A binder for this site has to cover a helical surface where greasy side chains lie among acids, an arginine and a histidine, burying the former without stranding the latter. The target is a tetracycline repressor-like C-terminal domain-containing protein from Mycobacteriaceae.

Target sequence: MEGVAHRSGLTTDYLHTNWDNEQQLILDALLHYSQTIISVPDTGSLRGDLTELALSIAAYVNDPVGRRIARMTVVDTKTQAADYGTRAQFWSMRTSTIEVIFDRAAERGELRDDIQPTVVLQLLTSPLHTFALYSDRIINPRYCRTIADLVTRAIQR

Starting binder, a 76-residue minibinder: MKKKKKKKLKKKLKKLDKAFAEVIMEILDANEIISALSKDDGDEKDEYWKRLKKLRKAIPKLKAERAKIKEELEKA

Backbone model:
């Protein structure tokens, strides 16, 4: 079986290259779908924008397709190195959204100094993702508003 | 604006979003199968990857049509 192990090494290198290309196709499709549900809110206030963002993410997680994507990006990557790239690009998309919200809030004088957008994004979204990991139940809008209110109070001027 | 035109556009948007969700579901199903296959199943993996490429080509078209319908709804 020495020849099989030797060939497996060469086959593994070939499969890694093809996996990167095919994972990009999957990532592109998932990102496009996510963009149909999650948009960058522009309500004119930090509180309004964070509230609408939380509601959008909850709508995404409440959707059966969105919930499956959320579970895949959190749980289903532990055995596949190429899926790290998929997870990073989903995070980048959400990071870009919160940065736009923060840029507008800063222009309006609504943000405290020394606020890190990525930490705020984690605070806003992690409770919603917990539902996707541990429950098949629907996230209700009241929960989203409570989370957005708490986050807003922590970061507003 | 006419209520009948707005209602027709909303119905078209619902159909489009359903088609989009079905394409994504097929992509996720194929990815799950590919992940369960061993490296010894290379020919079967290639068949599912060809299917994924076809499904992916549909995404930009669906997204563009969706954006056009949403633009028409805002004008109507």
């Amino acid at each position: 079986m020495e020849g099989v192990a030797h060939r497996s090494g060469l086959t593994t290198d070939y499969l890694h290259t093809n996996w990167d290309n095919e994972q990009q196709l999957i990532l592109d499709a998932l990102l496009h779908y996510s963009q149909t549900i999650i948009s960058v809110p522009d309500t004119g206030s930090l509180r309004g924008d964070l509230t609408e963002l939380a509601l959008s993410i909850a709508a995404y997680v409440n959707d059966p397709v969105g919930r499956r994507i959320a579970r895949m990006t959190v749980v289903d990557t532990k055995t596949q190195a190429a899926d790290y790239g998929t997870r990073a690009q989903f995070w980048s998309m959400r990071t870009s959204t919160i940065e736009v919200i923060f840029d507008r809030a800063a222009e309006r004088g609504e943000l405290r100094d020394d606020i890190q957008p990525t930490v705020v994004l984690q605070l806003l979204t992690s409770p919603l993702h917990t539902f996707a990991l541990y429950s098949d139940r629907i996230i209700n809008p009241r929960y989203c508003r409570t989370i957005a209110d708490l986050v807003t109070r922590a970061i507003q001027r | 604006m006419k209520k009948k035109k707005k209602k027709k556009l909303k119905k078209k948007l619902k159909k489009l979003d359903k088609a989009f969700a079905e394409v994504i579901m097929e992509i996720l199903d194929a990815n799950e199968i590919i992940s369960a296959l061993s490296k010894d199943d290379g020919d079967e993996k290639d068949e599912y990857w060809k299917r994924l490429k076809k499904l992916r080509k549909a995404i930009p078209k669906l997204k563009a049509e969706r954006a056009k319908i949403k633009e028409e709804l805002e004008k109507a």

All structures and effects here come from a prediction model rather than measurement, and real binding may differ. Every substitution is in the binder, and each mutant is made from and compared with the incumbent, the best design so far.

Problem: In the first helix, Ala21 touches target Tyr33, and Leu28 rests against target Leu30, Arg68 and Met72. In the second, Leu52 meets target Ile26. What do Ala21His, Leu28Trp and Leu52Phe do together?

Solution: The mutant scores below the incumbent, and the model cannot place it confidently. Three larger side chains may crowd the interface, though none can be blamed individually.

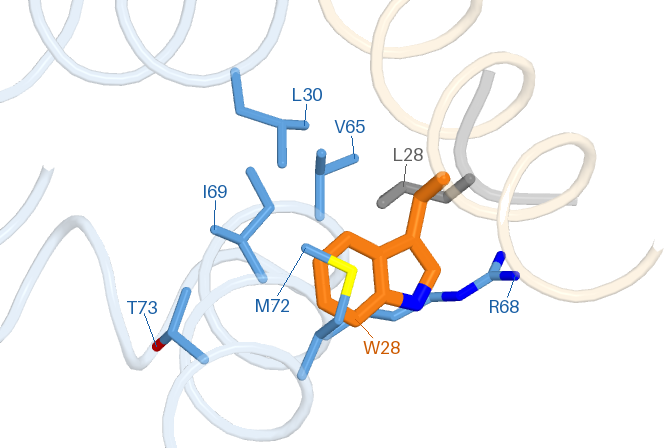
Leu28Trp overlaid on the earlier pose near target Leu30, Arg68 and Met72, with the old side chain gray, the new one orange and target residues blue. The close-ups each come from a single predicted structure, whose polar contacts are dashed; some don't hold up in repeat predictions, and the text doesn't count them.

Problem: Phe20 lies against target His32, Tyr33 and Thr36, Met25 against target Val65 and Arg68, and Ile34 against target Trp19. How does Phe20Tyr with Met25Gln and Ile34Thr fare?

Solution: The predicted effect is negative, with no reliable pose. All three add polarity at contact points, but their effects cannot be separated here.

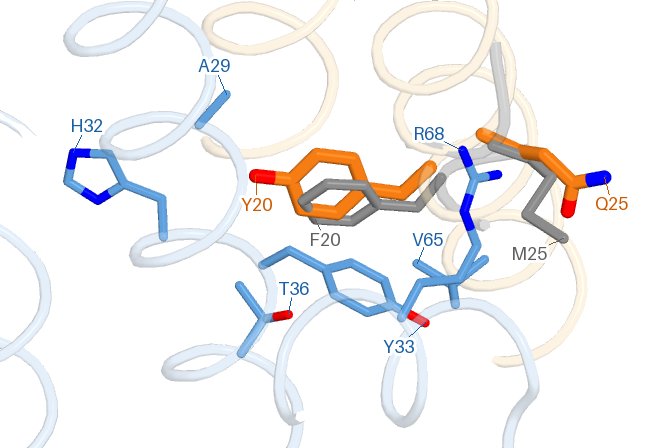
Phe20Tyr and Met25Gln, with target His32, Tyr33, Val65 and Arg68.

Problem: Lys45, in the second helix, only grazes target Trp19. What follows from Lys45Phe?

Solution: It is predicted to be damaging, and the pose is uncertain. Offering one aromatic ring to another seems insufficient, and the contacts do not explain the loss.

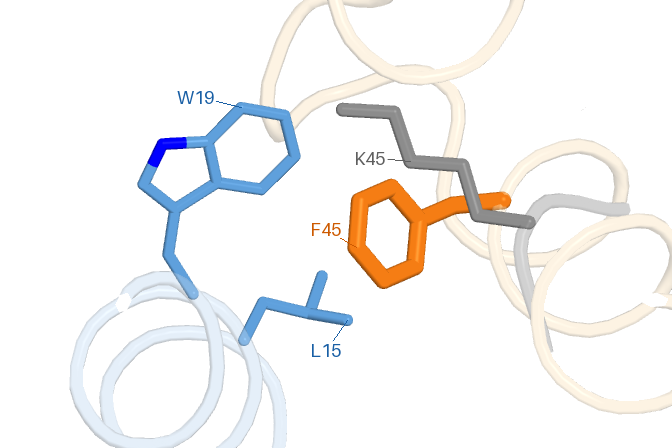
Lys45Phe near target Leu15 and Trp19.

Problem: Lys2, at the start of the first helix, has no lasting contact with the target. Does Lys2Asn matter?

Solution: It scores about level with the incumbent and is not kept. The pose is uncertain, but a neutral result suits so remote a position.

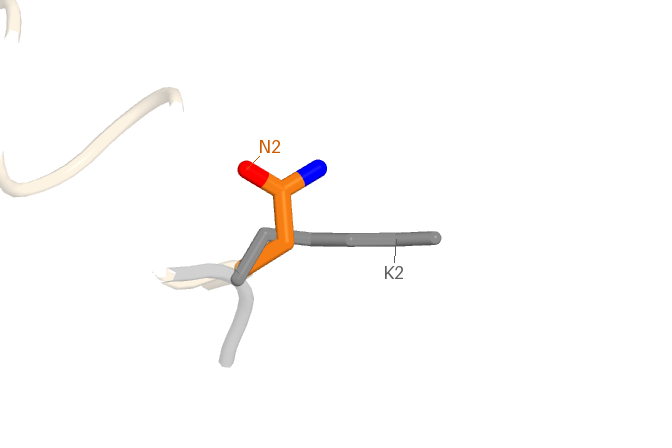
Lys2Asn overlaid on the earlier pose, with no target residue close enough to draw.

Problem: Met25 lies against target Val65 and Arg68. What does Met25Gln do alone?

Solution: The mutant scores far above the incumbent and replaces it. Gln25 only brushes those two residues, while contacts shift elsewhere. Binder Ala21 gains target Val65, Ile34 gains target Glu22, and Trp49 trades target Trp19 for Asn21, while Phe20 loses target His32. A polar side chain may suit this spot beside an arginine and let the helices settle differently. The earlier loss with Gln25 therefore probably involves Phe20Tyr, Ile34Thr or both.

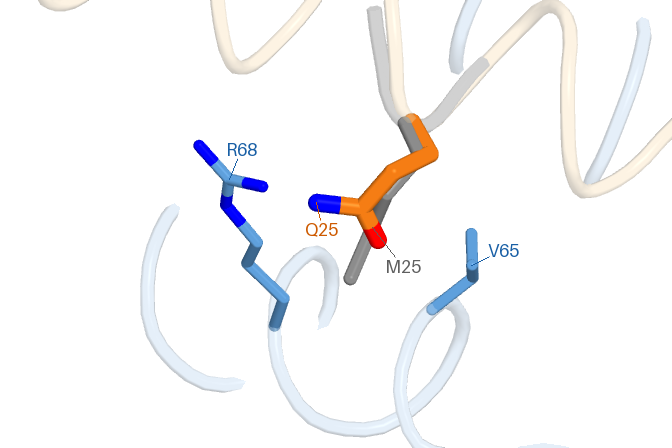
Met25Gln beside target Val65 and Arg68.

Problem: Leu28 nestles among target Leu30, Arg68 and Met72, with a backbone hydrogen bond to that arginine. What is the effect of Leu28Asp?

Solution: The mutant is far less likely to bind, by the model, and has no dependable pose. Although aspartate could pair with arginine, it probably pays heavily for putting charge into a largely greasy hollow.

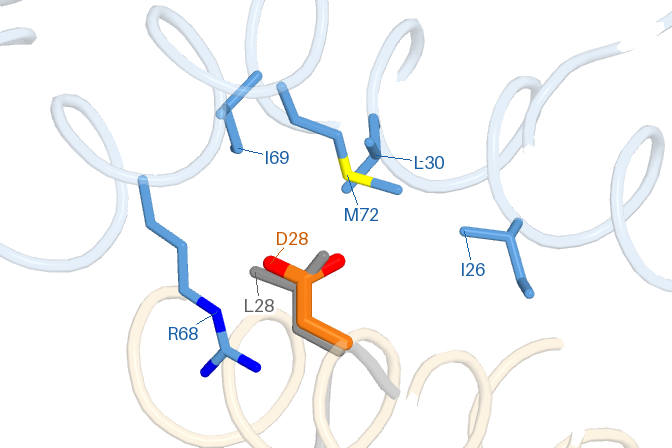
Leu28Asp overlaid on the earlier pose near target Leu30, Arg68 and Met72.

Problem: Phe20 contacts target Tyr33 and Thr36, Ala21 contacts target Tyr33 and Val65, and Gln25 brushes target Val65 and Arg68. What comes of Phe20Ile, Ala21Leu and Gln25Met?

Solution: The predicted effect is strongly negative, and no clear pose emerges. Restoring methionine undoes a known gain, and losing the ring at 20 or adding bulk at 21 may cost more.

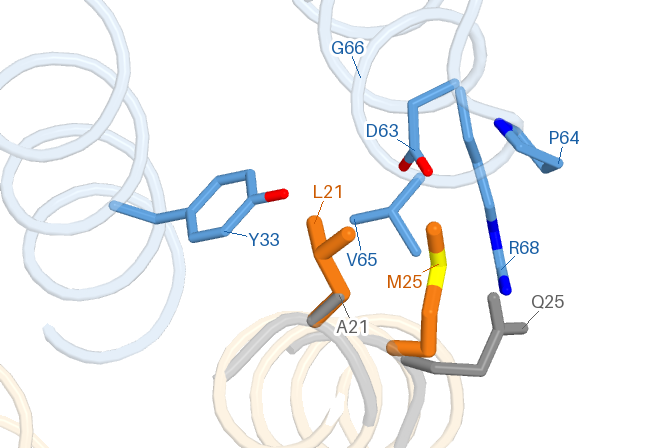
Ala21Leu and Gln25Met overlaid on the earlier pose near target Tyr33, Val65 and Arg68.

Problem: Asp29 forms a salt bridge with target Arg68. On the second helix, Ile59 touches target Ala29 and His32, and Arg66 lies against target Thr36 and hydrogen-bonds to its backbone. How do Asp29Phe, Ile59Gln and Arg66Met compare with the incumbent?

Solution: Together they score far below it, without a trustworthy pose. Phenylalanine cannot make the salt bridge, nor methionine the hydrogen bond, but each substitution's share is unknown.

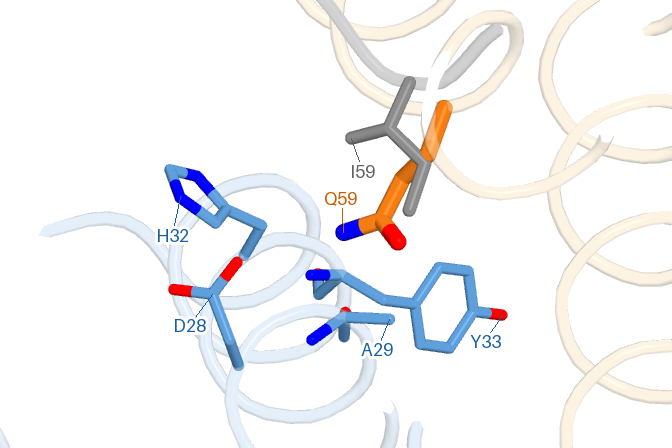
Ile59Gln overlaid on the earlier pose near target Ala29 and His32.

Problem: Arg56, in the second helix, touches target Leu25 and Ala29, forms a salt bridge with target Asp28 and hydrogen-bonds to target His32. What happens with Arg56Tyr?

Solution: It is predicted to be advantageous and becomes the incumbent. Tyr56 lies against target Leu25, Asp28 and Ala29 and hydrogen-bonds to the aspartate. A ring that covers nonpolar surface while keeping a polar partner for the acid apparently outweighs the lost salt bridge and histidine bond.

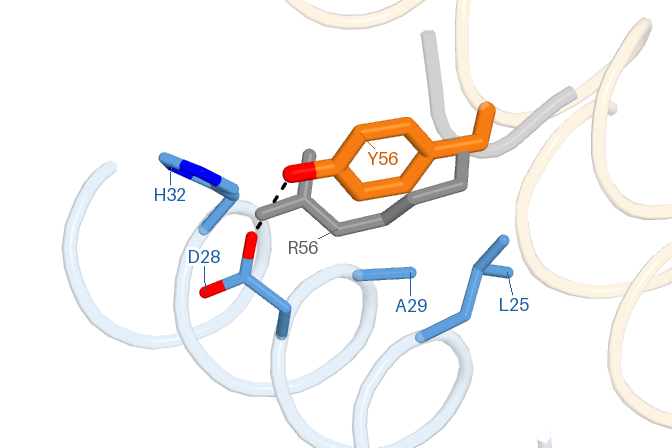
Arg56Tyr with target Leu25, Asp28, Ala29 and His32.

Problem: Asp17 touches target Ile37, Ile24 sits among target Ala29, Tyr33 and Val65, and Trp49 covers target Asn21, Glu22 and Leu25. What do Asp17Phe, Ile24Trp and Trp49Ala do?

Solution: The combination is predicted to be very damaging, and its placement is unresolved. Tryptophan may overfill the space at 24, and alanine removes a broad contact at 49, but neither is tested alone.

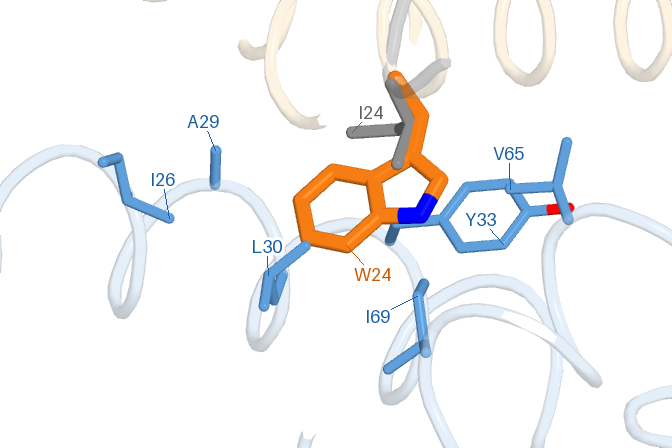
Ile24Trp overlaid on the earlier pose near target Ala29, Tyr33 and Val65.

Problem: Leu52 rests on target Ile26. How does the model treat Leu52Asn?

Solution: It is predicted to be tolerated, and the incumbent stays. Asn52 leaves the isoleucine and just reaches target Leu25, suggesting that the old contact contributes little.

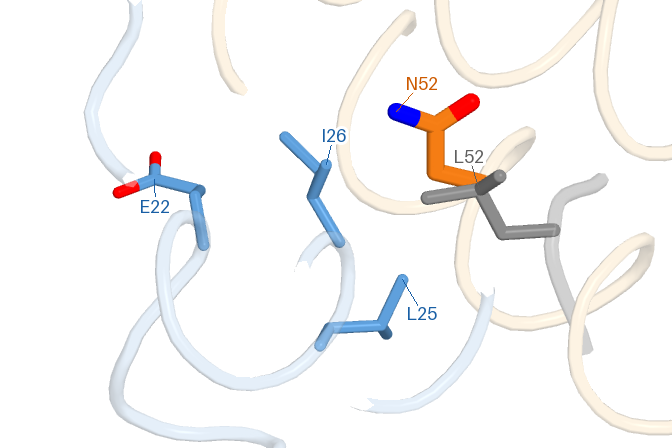
Leu52Asn near target Leu25 and Ile26.

Problem: Ile27 lightly touches target Ile26 and Ala29, Leu52 rests on target Ile26, and Lys53 grazes target Leu25. What is expected of Ile27Val, Leu52Ala and Lys53Asp?

Solution: The mutant scores far below the incumbent and cannot be placed with confidence. Trimming two side chains may loosen the binder's own core, or the new acid may repel target Glu22. These modest contacts do not settle the cause.

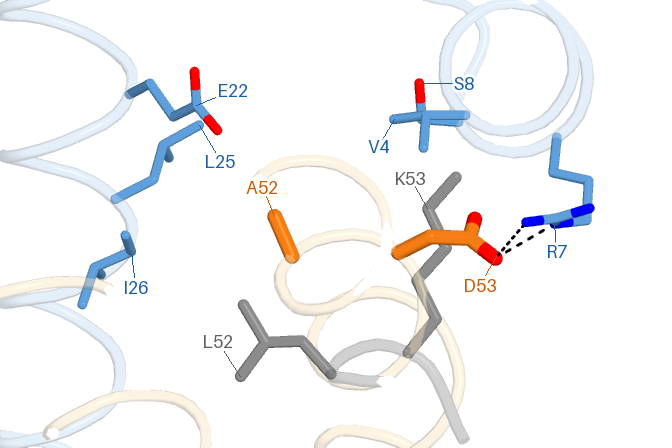
Lys53Asp and Leu52Ala near target Glu22, Leu25 and Ile26.

Problem: Ile59 sits against target Ala29 and His32. What does Ile59Gln do by itself?

Solution: The predicted effect is large and negative. Gln59 keeps touching target Ala29 and gains a hydrogen bond to its backbone, but leaves target His32. Binder Lys63 also loses its packing and hydrogen bond with that histidine. The isoleucine probably supports a cluster of contacts worth more than one new bond.

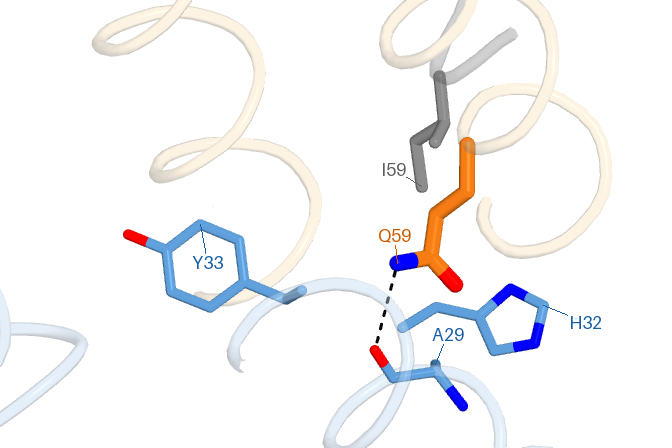
Ile59Gln with target Ala29, His32 and Tyr33.

Problem: Phe20 lies on target Tyr33 and Thr36. What results from Phe20Val?

Solution: By the model, binding becomes much less likely, and the pose is in doubt. Valine is nonpolar too, but probably too short to cover what the ring covers, and it is less suited to a helix.

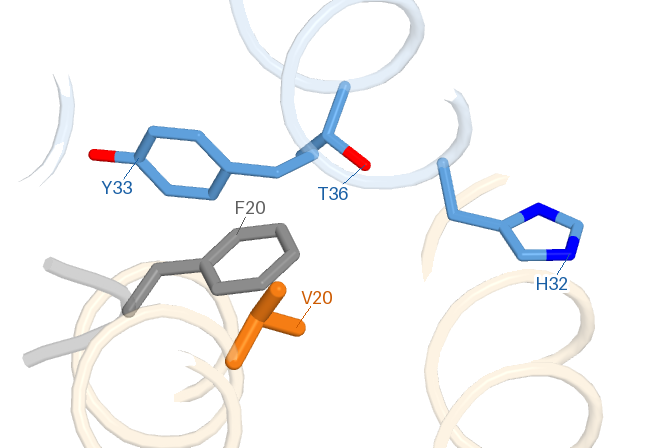
Phe20Val near target His32, Tyr33 and Thr36.

Problem: Arg66 leans on target Thr36 and hydrogen-bonds to its backbone. Where does Arg66Lys stand?

Solution: It scores far below the incumbent. Lys66 retains the hydrogen bond but not the packing, and binder Asp17 and Ala21 lose target Ile37 and Val65, respectively. With charge unchanged, arginine's reach and flat tip seem to be what matter.

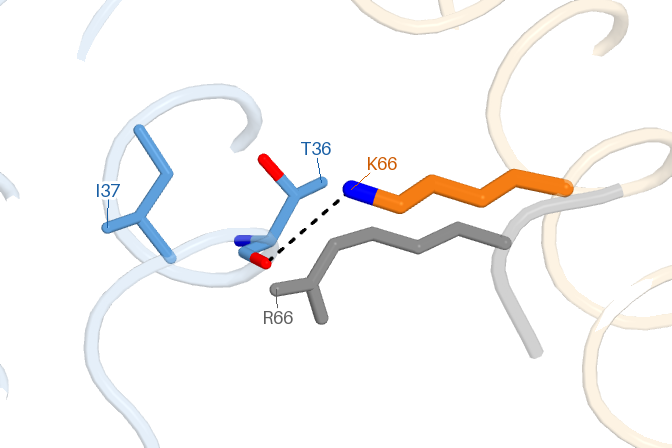
Arg66Lys beside target Thr36 and Ile37.

Problem: Phe20 contacts target Tyr33 and Thr36, Leu28 contacts target Leu30, Arg68 and Met72, and Lys63 touches and hydrogen-bonds to target His32. What do Phe20Glu, Leu28Ala and Lys63Leu produce?

Solution: They are predicted to be severely damaging, leaving no convincing pose. Two nonpolar anchors and a hydrogen bond donor go at once, and any could contribute.

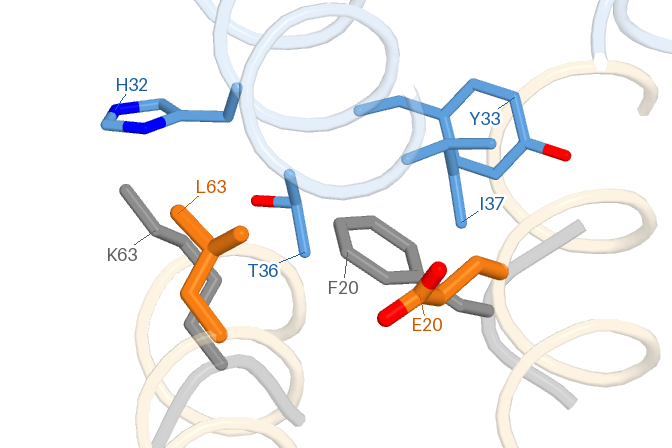
Lys63Leu and Phe20Glu overlaid on the earlier pose near target His32, Tyr33 and Thr36.

Problem: Lys63 both lies against and hydrogen-bonds to target His32. How does Lys63Met perform?

Solution: The mutant is much less likely to bind, by the model. Met63 still touches the histidine, as binder Phe20 now does, but the hydrogen bond is gone. Binder Asp17, Ala21 and Ile34 lose target Ile37, Val65 and Glu22, respectively. The lysine's amine may help hold the whole binder in register.

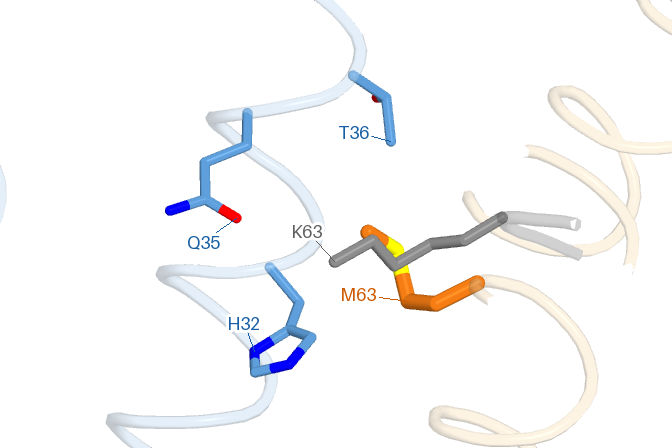
Lys63Met with target His32, Gln35 and Thr36.

Problem: Lys39 and Asp41, in the loop between the helices, make no steady target contact, while Leu52 rests on target Ile26. What do Lys39Ala, Asp41Glu and Leu52Ile do?

Solution: The predicted effect is positive, and all three are carried forward. The loop residues remain out of contact, and Ile52 only skims target Leu25. Binder Trp49 moves from target Leu25 to Ile26, and Ile34 loses target Glu22. Repositioning the tryptophan may help, but no single substitution can be credited.

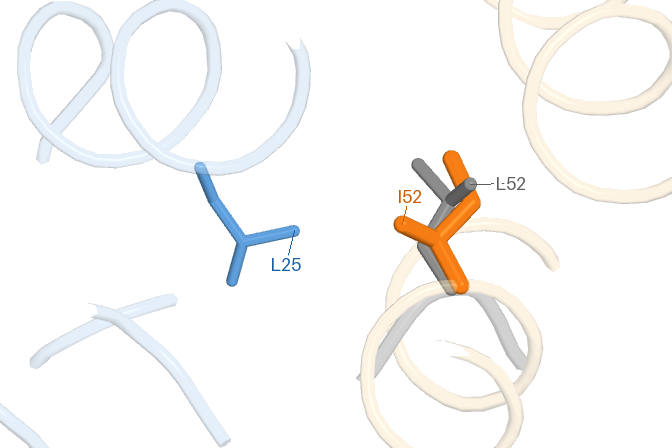
Leu52Ile beside target Leu25.

Problem: Glu32, in the first helix, forms a salt bridge with target Arg68. What about Glu32Asp?

Solution: It scores about the same as the incumbent and is not adopted. Asp32 keeps the salt bridge, although binder Tyr56 loses its hydrogen bond to target Asp28. Either acid appears long enough.

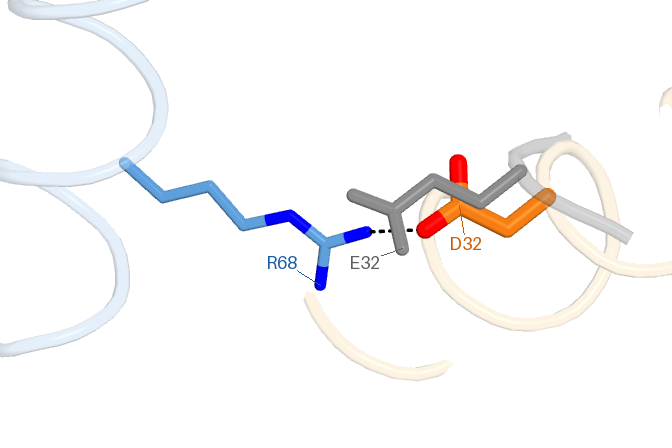
Glu32Asp with target Arg68.

The best design overall carries Met25Gln, Lys39Ala, Asp41Glu, Leu52Ile and Arg56Tyr. It scores far above the start, and its predicted interface is confident.

Final sequence: MKKKKKKKLKKKLKKLDKAFAEVIQEILDANEIISALSADEGDEKDEYWKRIKKLYKAIPKLKAERAKIKEELEKA

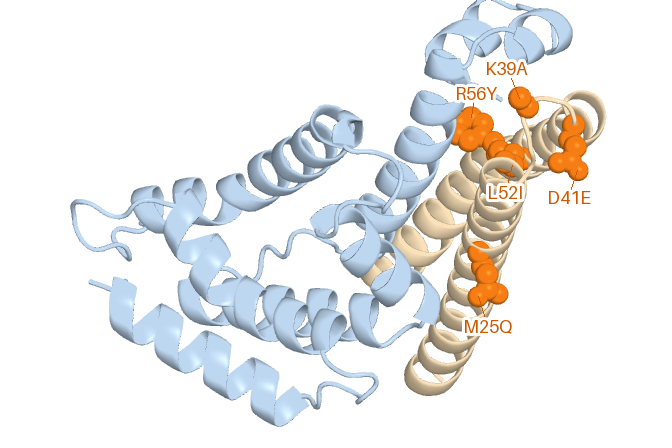
The whole final complex, with the target pale blue, the binder pale orange and side chains that differ from the start as orange spheres.

On the binder's first helix, the predictions favor nonpolar side chains of fitting size: Phe20 on target Tyr33 and Thr36, and Leu28 among target Leu30, Arg68 and Met72. Ala21 and Ile24 complete this face, though they are varied only in combinations. Glutamine is preferred to methionine at 25, and acids at 29 and 32 pair with target Arg68.

On the second helix, they favor Tyr56 over target Leu25, Asp28 and Ala29, Ile59 and Lys63 around target His32, and Arg66 at target Thr36. Trp49, never varied alone, covers target Glu22 and Ile26, while position 52 is more forgiving. The predictions argue against charge at 28, a small side chain at 20, a polar one at 59, phenylalanine at 45, loss of the hydrogen bond donor at 63 and lysine in place of arginine at 66.